The target was D,D-heptose 1,7-bisphosphate phosphatase from Gammaproteobacteria.

Target sequence: MAMETPPVILLDRDGVLNEDRTDYVKSLAEWVWLPGVREALARLHGAGVRVGVLTNQSCVNKGILAPETLEAIHGRMREEAAAAGGRIDAVFHCPHVDANRCDCRKPLPGLIRQAAVHFGRDPGEMPFVGDAARDLEAAAAAGAPPVLVRTGKGGATEAGALPAGTVVHDDLAAFVAALLGPAREEAAC

Starting nanobody (VHH), numbered sequentially along the chain: DVQLVESGGGLVQAGGSLRVSCAASGRPLWNYIIGWFRQAPGKEREFVAAIIWAVAKTYYADSVKGRFTISRDSAKNTVYLQMNSLKPEDTAVYYCAAVRWGGLLEGFTEDEYDYWGQGTQVTVSS

Backbone model:
């Protein structure tokens, strides 16, 4: 039988998993999960889909956030996903500003390429879910399937030009439902 | 890699309906876009419709919107093109084509698709 689901899904952090902040997420207290995300991660884990998180975090090189504080935030993120029955298998971040001229800051595809090496998968096997034009551009540049969610900046992003083949969903849970079918309505009560 | 076989072509009167099928094999289809193109005699091959397998998202050329429906059957690894309200100008060889979901650069043009079937003839008489 043919596999009907991706083996790996890549996710932007801010605006997809957690509330986006114009002043950055600088502490554990500033992390706020978006509704339905942890349940969606649990569904992905239950279906055997591995998850990588790809995030631009220029606040690190701007000196706003210590690298060890970012690591602590990501550690708590992974713990809270696990507590909900999900799993985040890996996290990749870019700490750079534009002046650093790196290859990993989205819209460049370097984070997707790092994930491809880590998971041992071709980028075309790893849809990338984001909320901003730079996420979709990174996906297109790497050959990864582009997915836009309307959370975070996604409504504004949808109003612009999207790469060919971009699919759009209201949030991560809606995309997961399109992949796996509607969430099973267990007997309430 | 991906093998595509079209079927279901034939002769139909204007205003009639016909369904063509594209059976796919060789690889799992979840990360493919399966599309239909058509080529009338003396003309370039043109886009008709496409579906992203994983999420069943569909796209249509303006000339067929409202008349044609693309769909998929996961159990049979088959894509269908239901063609209603057929016109003589729909007469063409209809080709099934496939490309990776992340593989489109500019749009649904024939030079972006990697795998092609041999085609099935649809003839619409007036």
């Amino acid at each position: 039988m043919a596999m009907e689901t991706p083996p790996v899904i890549l996710l932007d952090r801010d605006g997809v998993l957690n509330e986006d902040r114009t002043d950055y997420v600088k502490s554990l207290a500033e992390w706020v999960w978006l509704p339905g995300v942890r349940e969606a991660l649990a569904r992905l884990h239950g279906a055997g889909v591995r998850v990588g998180v790809l995030t631009n975090q220029s606040c690190v090189n701007k000196g706003i956030l210590a690298p060890e504080t970012l690591e602590a935030i990501h550690g708590r993120m992974r713990e809270e996903a696990a507590a909900a029955g999900g799993r985040i298998d890996a996290v990749f971040h870019c700490p750079h500003v534009d002046a650093n001229r790196c290859d990993c800051r989205k819209p460049l595809p370097g984070l997707i390429r790092q994930a491809a090496v880590h998971f041992g998968r071709d980028p075309g096997e790893m849809p990338f879910v984001g909320d901003a034009a730079r996420d979709l551009e990174a996906a297109a540049a790497a050959g990864a399937p582009p997915v836009l969610v309307r959370t975070g900046k996604g409504g504004a992003t949808e109003a612009g030009a999207l790469p060919a083949g971009t699919v759009v969903h209201d949030d991560l849970a809606a995309f997961v439902a399109a992949l796996l079918g509607p969430a099973r309505e267990e007997a309430a009560c | 890699d991906v093998q595509l076989v079209e079927s279901g072509g034939g002769l139909v009167q204007a205003g009639g309906s016909l369904r063509v099928s594209c059976a796919a094999s060789g690889r799992p289809l979840w990360n493919y876009i399966i599309g239909w193109f058509r080529q009338a005699p003396g003309k370039e091959r043109e886009f008709v419709a496409a579906i992203i397998w994983a999420v069943a998202k569909t796209y249509y050329a303006d000339s067929v919107k409202g008349r044609f429906t693309i769909s998929r059957d996961s159990a049979k690894n088959t894509v269908y093109l239901q063609m209603n309200s057929l016109k003589p100008e729909d007469t063409a060889v209809y080709y099934c084509a496939a490309v990776r979901w992340g593989g489109l650069l500019e749009g649904f043009t024939e030079d972006e698709y990697d795998y092609w079937g041999q085609g099935t003839q649809v003839t619409v008489s007036s």

All structures and binding outcomes here were computed, and none was measured.

The first trial made the binder replacements W30->L + N31->T in CDR1, and computed binding went down sharply. In the starting design, W30 lay against the target's N-terminal stretch E4, T5, P6 and P7, as well as E125 and P127, while N31 made a hydrogen bond to the backbone of the target's G124. The variant could not be placed reliably on the target. Leucine lacks the broad, flat face that tryptophan can offer to proline rings, and threonine has a shorter reach than asparagine, so either change could have mattered. The starting sequence remained the working design, the one to which later replacements were made and compared.

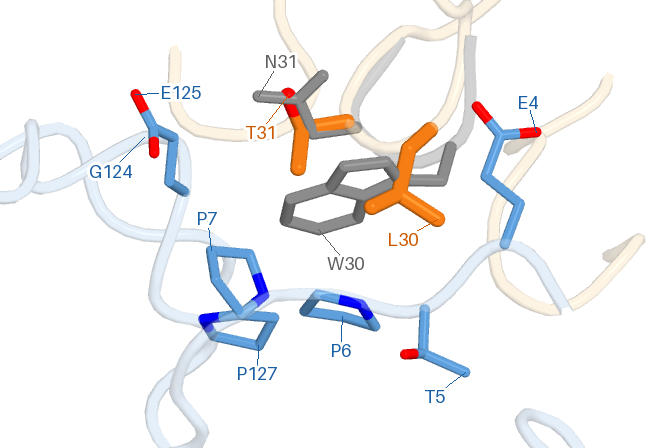
W30->L + N31->T beside target residues E4 to P7, G124, E125 and P127, with old side chains in gray, new ones in orange and the target's residues in blue. These views use one predicted model apiece and draw its polar contacts as dashes; the text follows the consensus of the predictions, so the two can differ.

In trial 2, K57->T + V99->I + R100->K was predicted to be harmless, though no improvement. T57 in CDR2 rested on the target's V167 as the lysine had, and position 99 in CDR3 had no lasting contact either way. K100 did not keep the salt bridge from R100 to the target's D122, and the binder also lost N31's hydrogen bond and L104's contact with target A164. These interactions may have been dispensable, or their loss may have been offset by another replacement. The set was not kept.

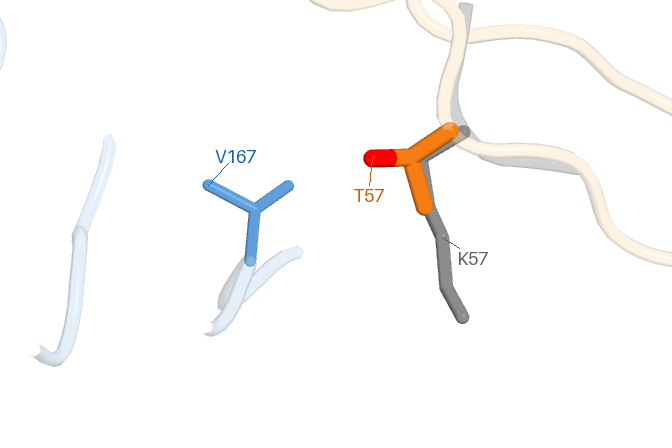
K57->T next to the target's V167.

Trial 3, W30->H + L104->I, was predicted to be very harmful and left no dependable model of the complex. Histidine is aromatic, but it is smaller and more polar than tryptophan and would cover less of the target's surface around P6 and P7. In CDR3, isoleucine moved the branch point of the side chain that had rested on the target's A164. With W30 replaced in both large losses, suspicion fell on that position, although it had not been changed alone.

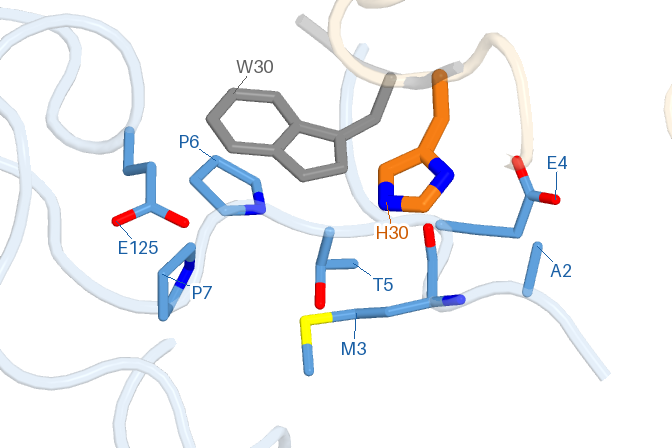
W30->H overlaid on the working design's pose, with target residues A2 to P7 and E125.

With I52->T + Y59->V + L104->Q in trial 4, computed binding fell steeply, and the binder's position became uncertain. In CDR2, I52 had only grazed the target's G165 and V167, and Y59 had grazed G165 and T166. Threonine and glutamine brought polar groups to places that had been nonpolar, and valine removed the tyrosine's ring and hydroxyl. The original contacts were too modest to explain so large a loss with any certainty.

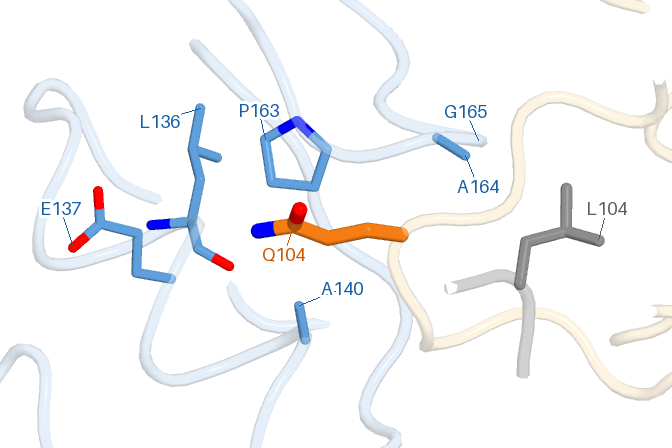
L104->Q overlaid on the working design's pose, near target residues L136, E137, A140 and P163 to G165.

Trial 5 combined A54->D + W101->L + L104->Y and also sent computed binding far down. W101 in CDR3 had lain across the target's P145 and the strand residues V147 and V167, with a hydrogen bond to the backbone of G165. Leucine could neither fill the same space nor donate a side-chain hydrogen bond. Aspartate at 54 also put a charge close to the target's nonpolar A178 and L179, and tyrosine added bulk beside A164. No credible complex emerged to separate these possibilities.

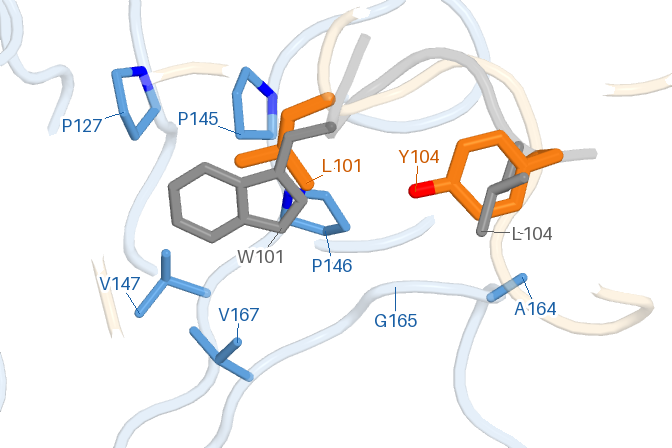
W101->L + L104->Y overlaid on the working design's pose, with target residues P127, P145 to V147, A164, G165 and V167.

The replacements in trial 6, V55->G + L104->F + G107->A, were predicted to be strongly harmful. V55 in CDR2 had sat against a hydrophobic patch formed by F175, A178 and L179 on a target helix. Glycine left no side chain to cover that patch and would have made the loop more flexible. The other two replacements enlarged CDR3 residues near the target's A164. Losing the valine was a plausible cause, but the variant had no trustworthy pose in which to check it.

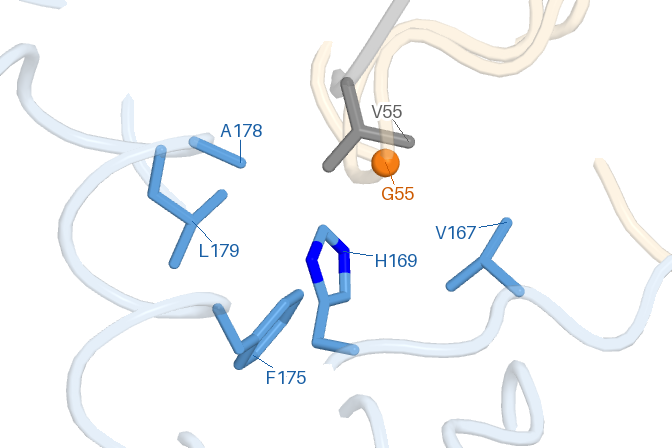
V55->G beside target residues V167, H169, F175, A178 and L179.

Trial 7 introduced A54->W + W101->N, and computed binding again dropped a long way, with no settled binding position. Asparagine can donate a hydrogen bond, but it offers little nonpolar surface to the target's P145, V147 and V167. Meanwhile, the tryptophan at 54 may have been too large for a spot where alanine already brushed target A178 and L179. Adding a large ring there evidently did not rescue a design that lacked one at 101.

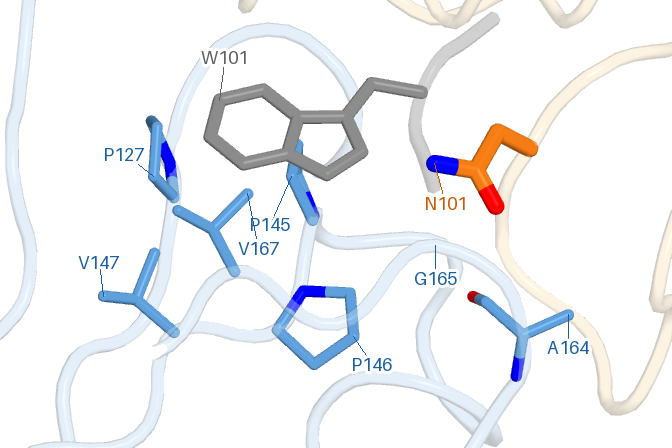
W101->N among target residues P127, P145 to V147, A164, G165 and V167.

For I52->V + L105->K in trial 8, computed binding went up. Although smaller than isoleucine, V52 made firmer contact with the target's V167. K105 in CDR3 came lightly against target A140 and A164, where leucine had made no consistent contact. Elsewhere, Y59 gained a hydrogen bond to the backbone of target T166 and W101 reached P127, while N31 lost its hydrogen bond to G124. The pattern suggested that the binder had settled a little differently against the target, though neither replacement could be credited alone. Both entered the working design.

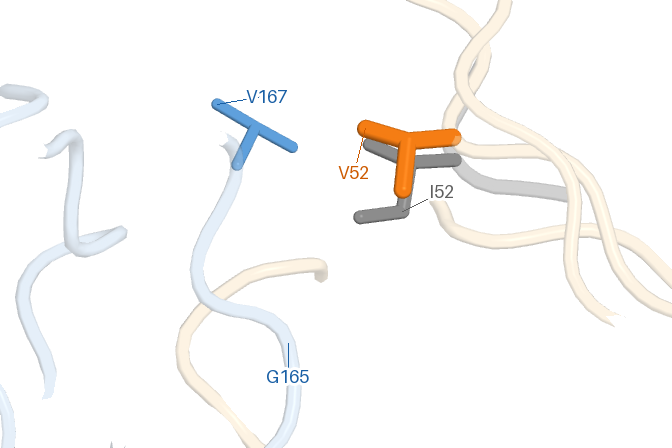
I52->V next to the target's G165 and V167.

Trial 9 applied W30->L + L104->F to this new working design, and the pair was predicted to be highly harmful. Once more, the complex could not be modelled with confidence. N31 was untouched this time, so its replacement was not needed for a design carrying L30 to lose out. The missing tryptophan face over the target's N-terminal stretch was a likely cause, but a bulky phenylalanine beside target A164 had also been present in trial 6.

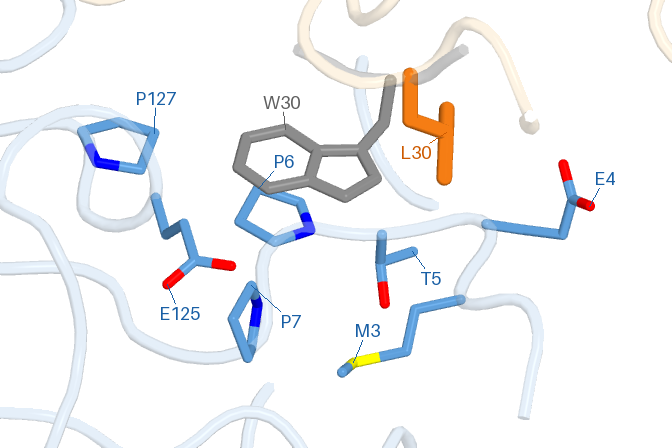
W30->L overlaid on the working design's pose, with target residues M3 to P7, E125 and P127.

In trial 10, P28->I + V55->F + K105->I brought computed binding down. P28 in CDR1 had rested on the target's M3, whereas I28 only skimmed E4, and I105 kept just a faint contact with A140. F55 retained the valine's contacts with target V167, F175, A178 and L179 and extended to H169. N31 recovered its hydrogen bond, Y59 met target G165 and W101 met P146, but W30 lost P7 and W101 lost P127. The added contacts may have come at the cost of unseating the two tryptophans. The working design stayed as it was.

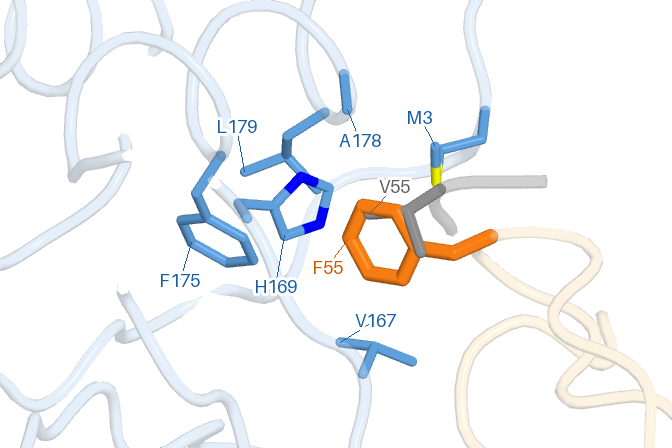
V55->F with target residues M3, V167, H169, F175, A178 and L179.

Trial 11 changed two neighbors in CDR2, A56->G + K57->T, and was predicted to be helpful. Position 56 had no regular contact with the target before or after, and T57 lay against target V167 as K57 had, so the contacts did not explain the gain. Glycine may have eased the turn next to V55, and a compact threonine has less flexibility to lose on binding than lysine. K57->T had brought no net gain in different company in trial 2. Both replacements were carried forward.

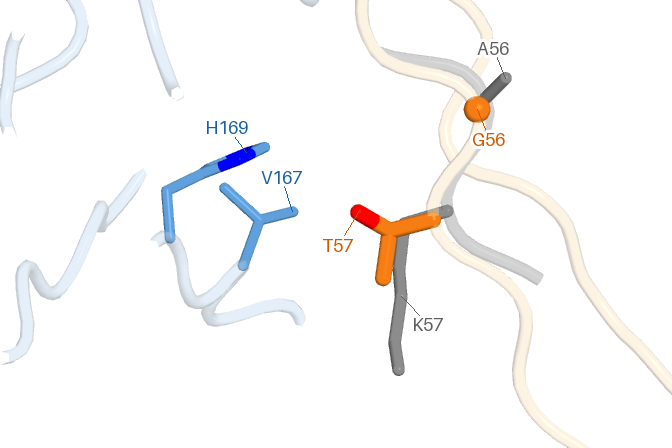
A56->G + K57->T near the target's V167 and H169.

Computed binding held about level in trial 12, with T57->E + Y113->F. E57 still leaned on the target's V167, presumably through the nonpolar part of its side chain, and position 113 in CDR3 formed no persistent contact with either residue. N31 regained its hydrogen bond to target G124 and W101 picked up F175, without a net benefit. Position 57 thus appeared to tolerate either charge. Neither replacement was adopted from this trial.

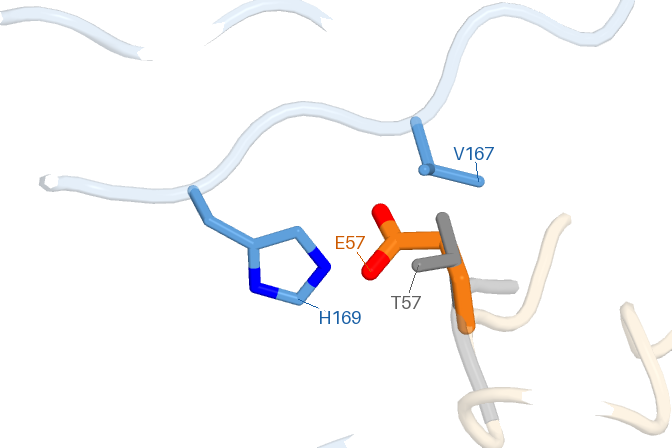
T57->E near the target's V167 and H169.

T57->S + G107->P, in trial 13, was predicted to be harmful. S57 stayed in contact with the target's V167, P107 pressed against A164 where glycine had only brushed it, and W101 added close contact with G165. Extra contact therefore did not translate into better predicted binding. Serine offers less nonpolar surface than threonine, lysine or glutamate, and proline may have forced an awkward backbone shape on CDR3. The pair was dropped.

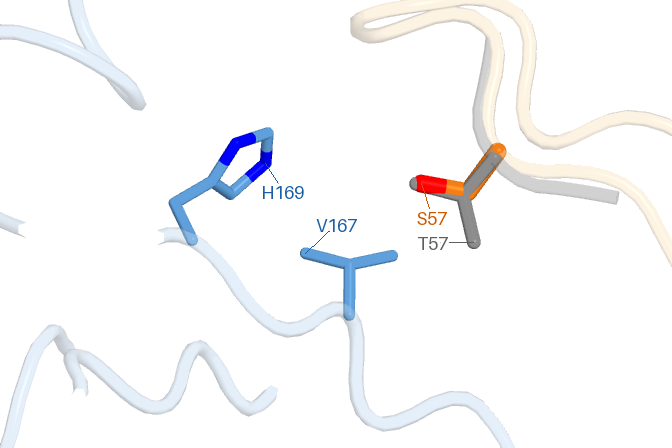
T57->S near the target's V167 and H169.

Trial 14 tested N31->H + W101->R, and computed binding went down heavily, leaving no convincing pose. N31 only grazed the target's G124 in the working design, so W101 seemed the more consequential change. Its ring had spanned target P127, P145, V147 and V167 while it hydrogen-bonded to G165. Arginine is large and can donate hydrogen bonds, but it would bring a charge onto this nonpolar surface. Like leucine and asparagine, it lacks the broad aromatic ring.

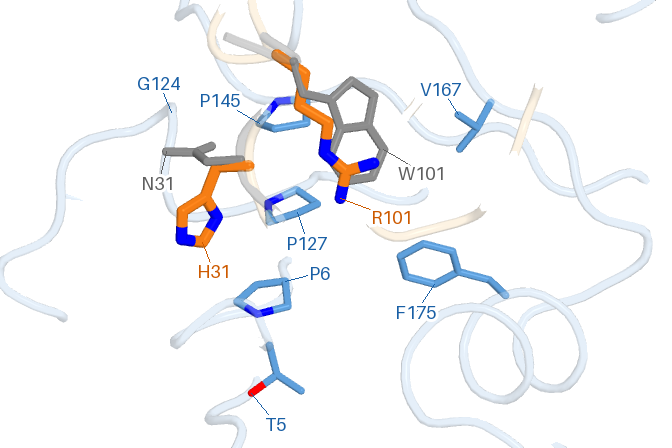
N31->H + W101->R overlaid on the working design's pose, with target residues T5, P6, G124, P127, P145, V167 and F175.

The prediction for trial 15, W30->Y + G102->D, was that the pair was severely harmful, and the binder again found no reliable placement. Tyrosine kept an aromatic face for the target's prolines, but a narrower one than tryptophan's. G102 in CDR3 had lain just within reach of the target's G143, A144 and P145, where there may have been little room for a charged side chain. Either replacement could have accounted for the loss.

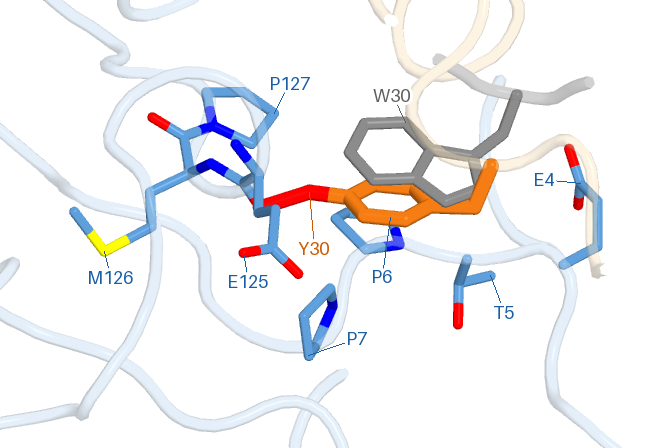
W30->Y beside target residues E4 to P7 and E125 to P127.

In trial 16, L104->M + E106->N + Y113->F raised computed binding. M104 rested on the target's A164 as leucine had, N106 touched it as lightly as glutamate had, and F113 still made no stable contact. The contacts gave no clear reason for the gain. Flexible, unbranched methionine may have fitted better, or removing a negative charge may have suited this acidic target. Y113->F had already appeared in trial 12 without a net effect. All three replacements joined the working design.

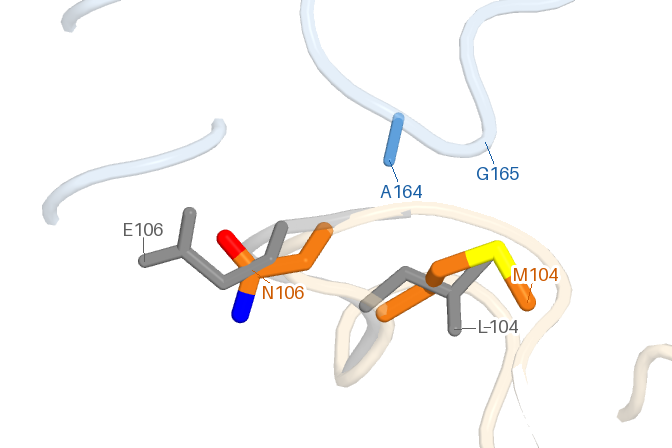
L104->M + E106->N next to the target's A164 and G165.

That design was the best overall, with a confidently modelled interface and computed binding far above the start. It carried I52->V + A56->G + K57->T + L104->M + L105->K + E106->N + Y113->F.

Final sequence: DVQLVESGGGLVQAGGSLRVSCAASGRPLWNYIIGWFRQAPGKEREFVAAIVWAVGTTYYADSVKGRFTISRDSAKNTVYLQMNSLKPEDTAVYYCAAVRWGGMKNGFTEDEFDYWGQGTQVTVSS

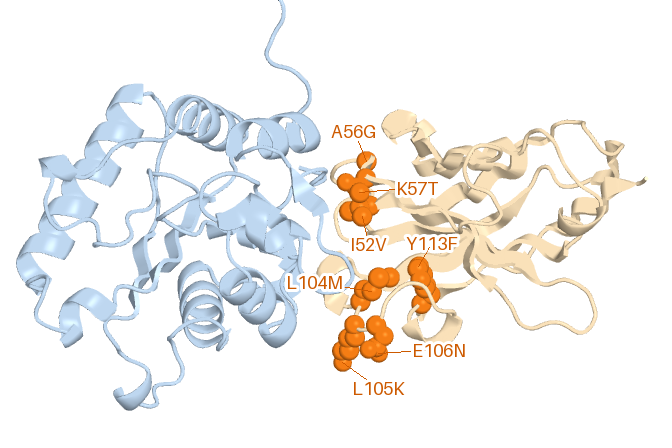
The whole final complex, with the target in pale blue, the binder in pale orange and the side chains that differ from the start as orange spheres.

The predictions favored a binder built on two tryptophans: W30 over the target's E4 to P7, E125 and P127, and W101 over P127, P145, V147 and V167, with a hydrogen bond to the G165 backbone. Every variant lacking either one lost heavily in computed binding, although each carried other replacements too. Around them, the favored binder had compact hydrophobic valines at 52 and 55, against the target's V167 and, for V55, the F175, A178 and L179 patch. Threonine at 57 also met V167, with lysine and glutamate apparently tolerated, and Y59 hydrogen-bonded to the target's T166 backbone. Position 104 did best with methionine or leucine against target A164. R100 kept its salt bridge to target D122, though a variant without it fared about as well.

The predictions argued against replacing either tryptophan and, more tentatively, against aromatic or polar residues at 104, glycine or phenylalanine at 55, and bulk or charge at the small binder positions 54, 102 and 107. They favored modest adjustments around an intact pair of tryptophans over simply adding contacts.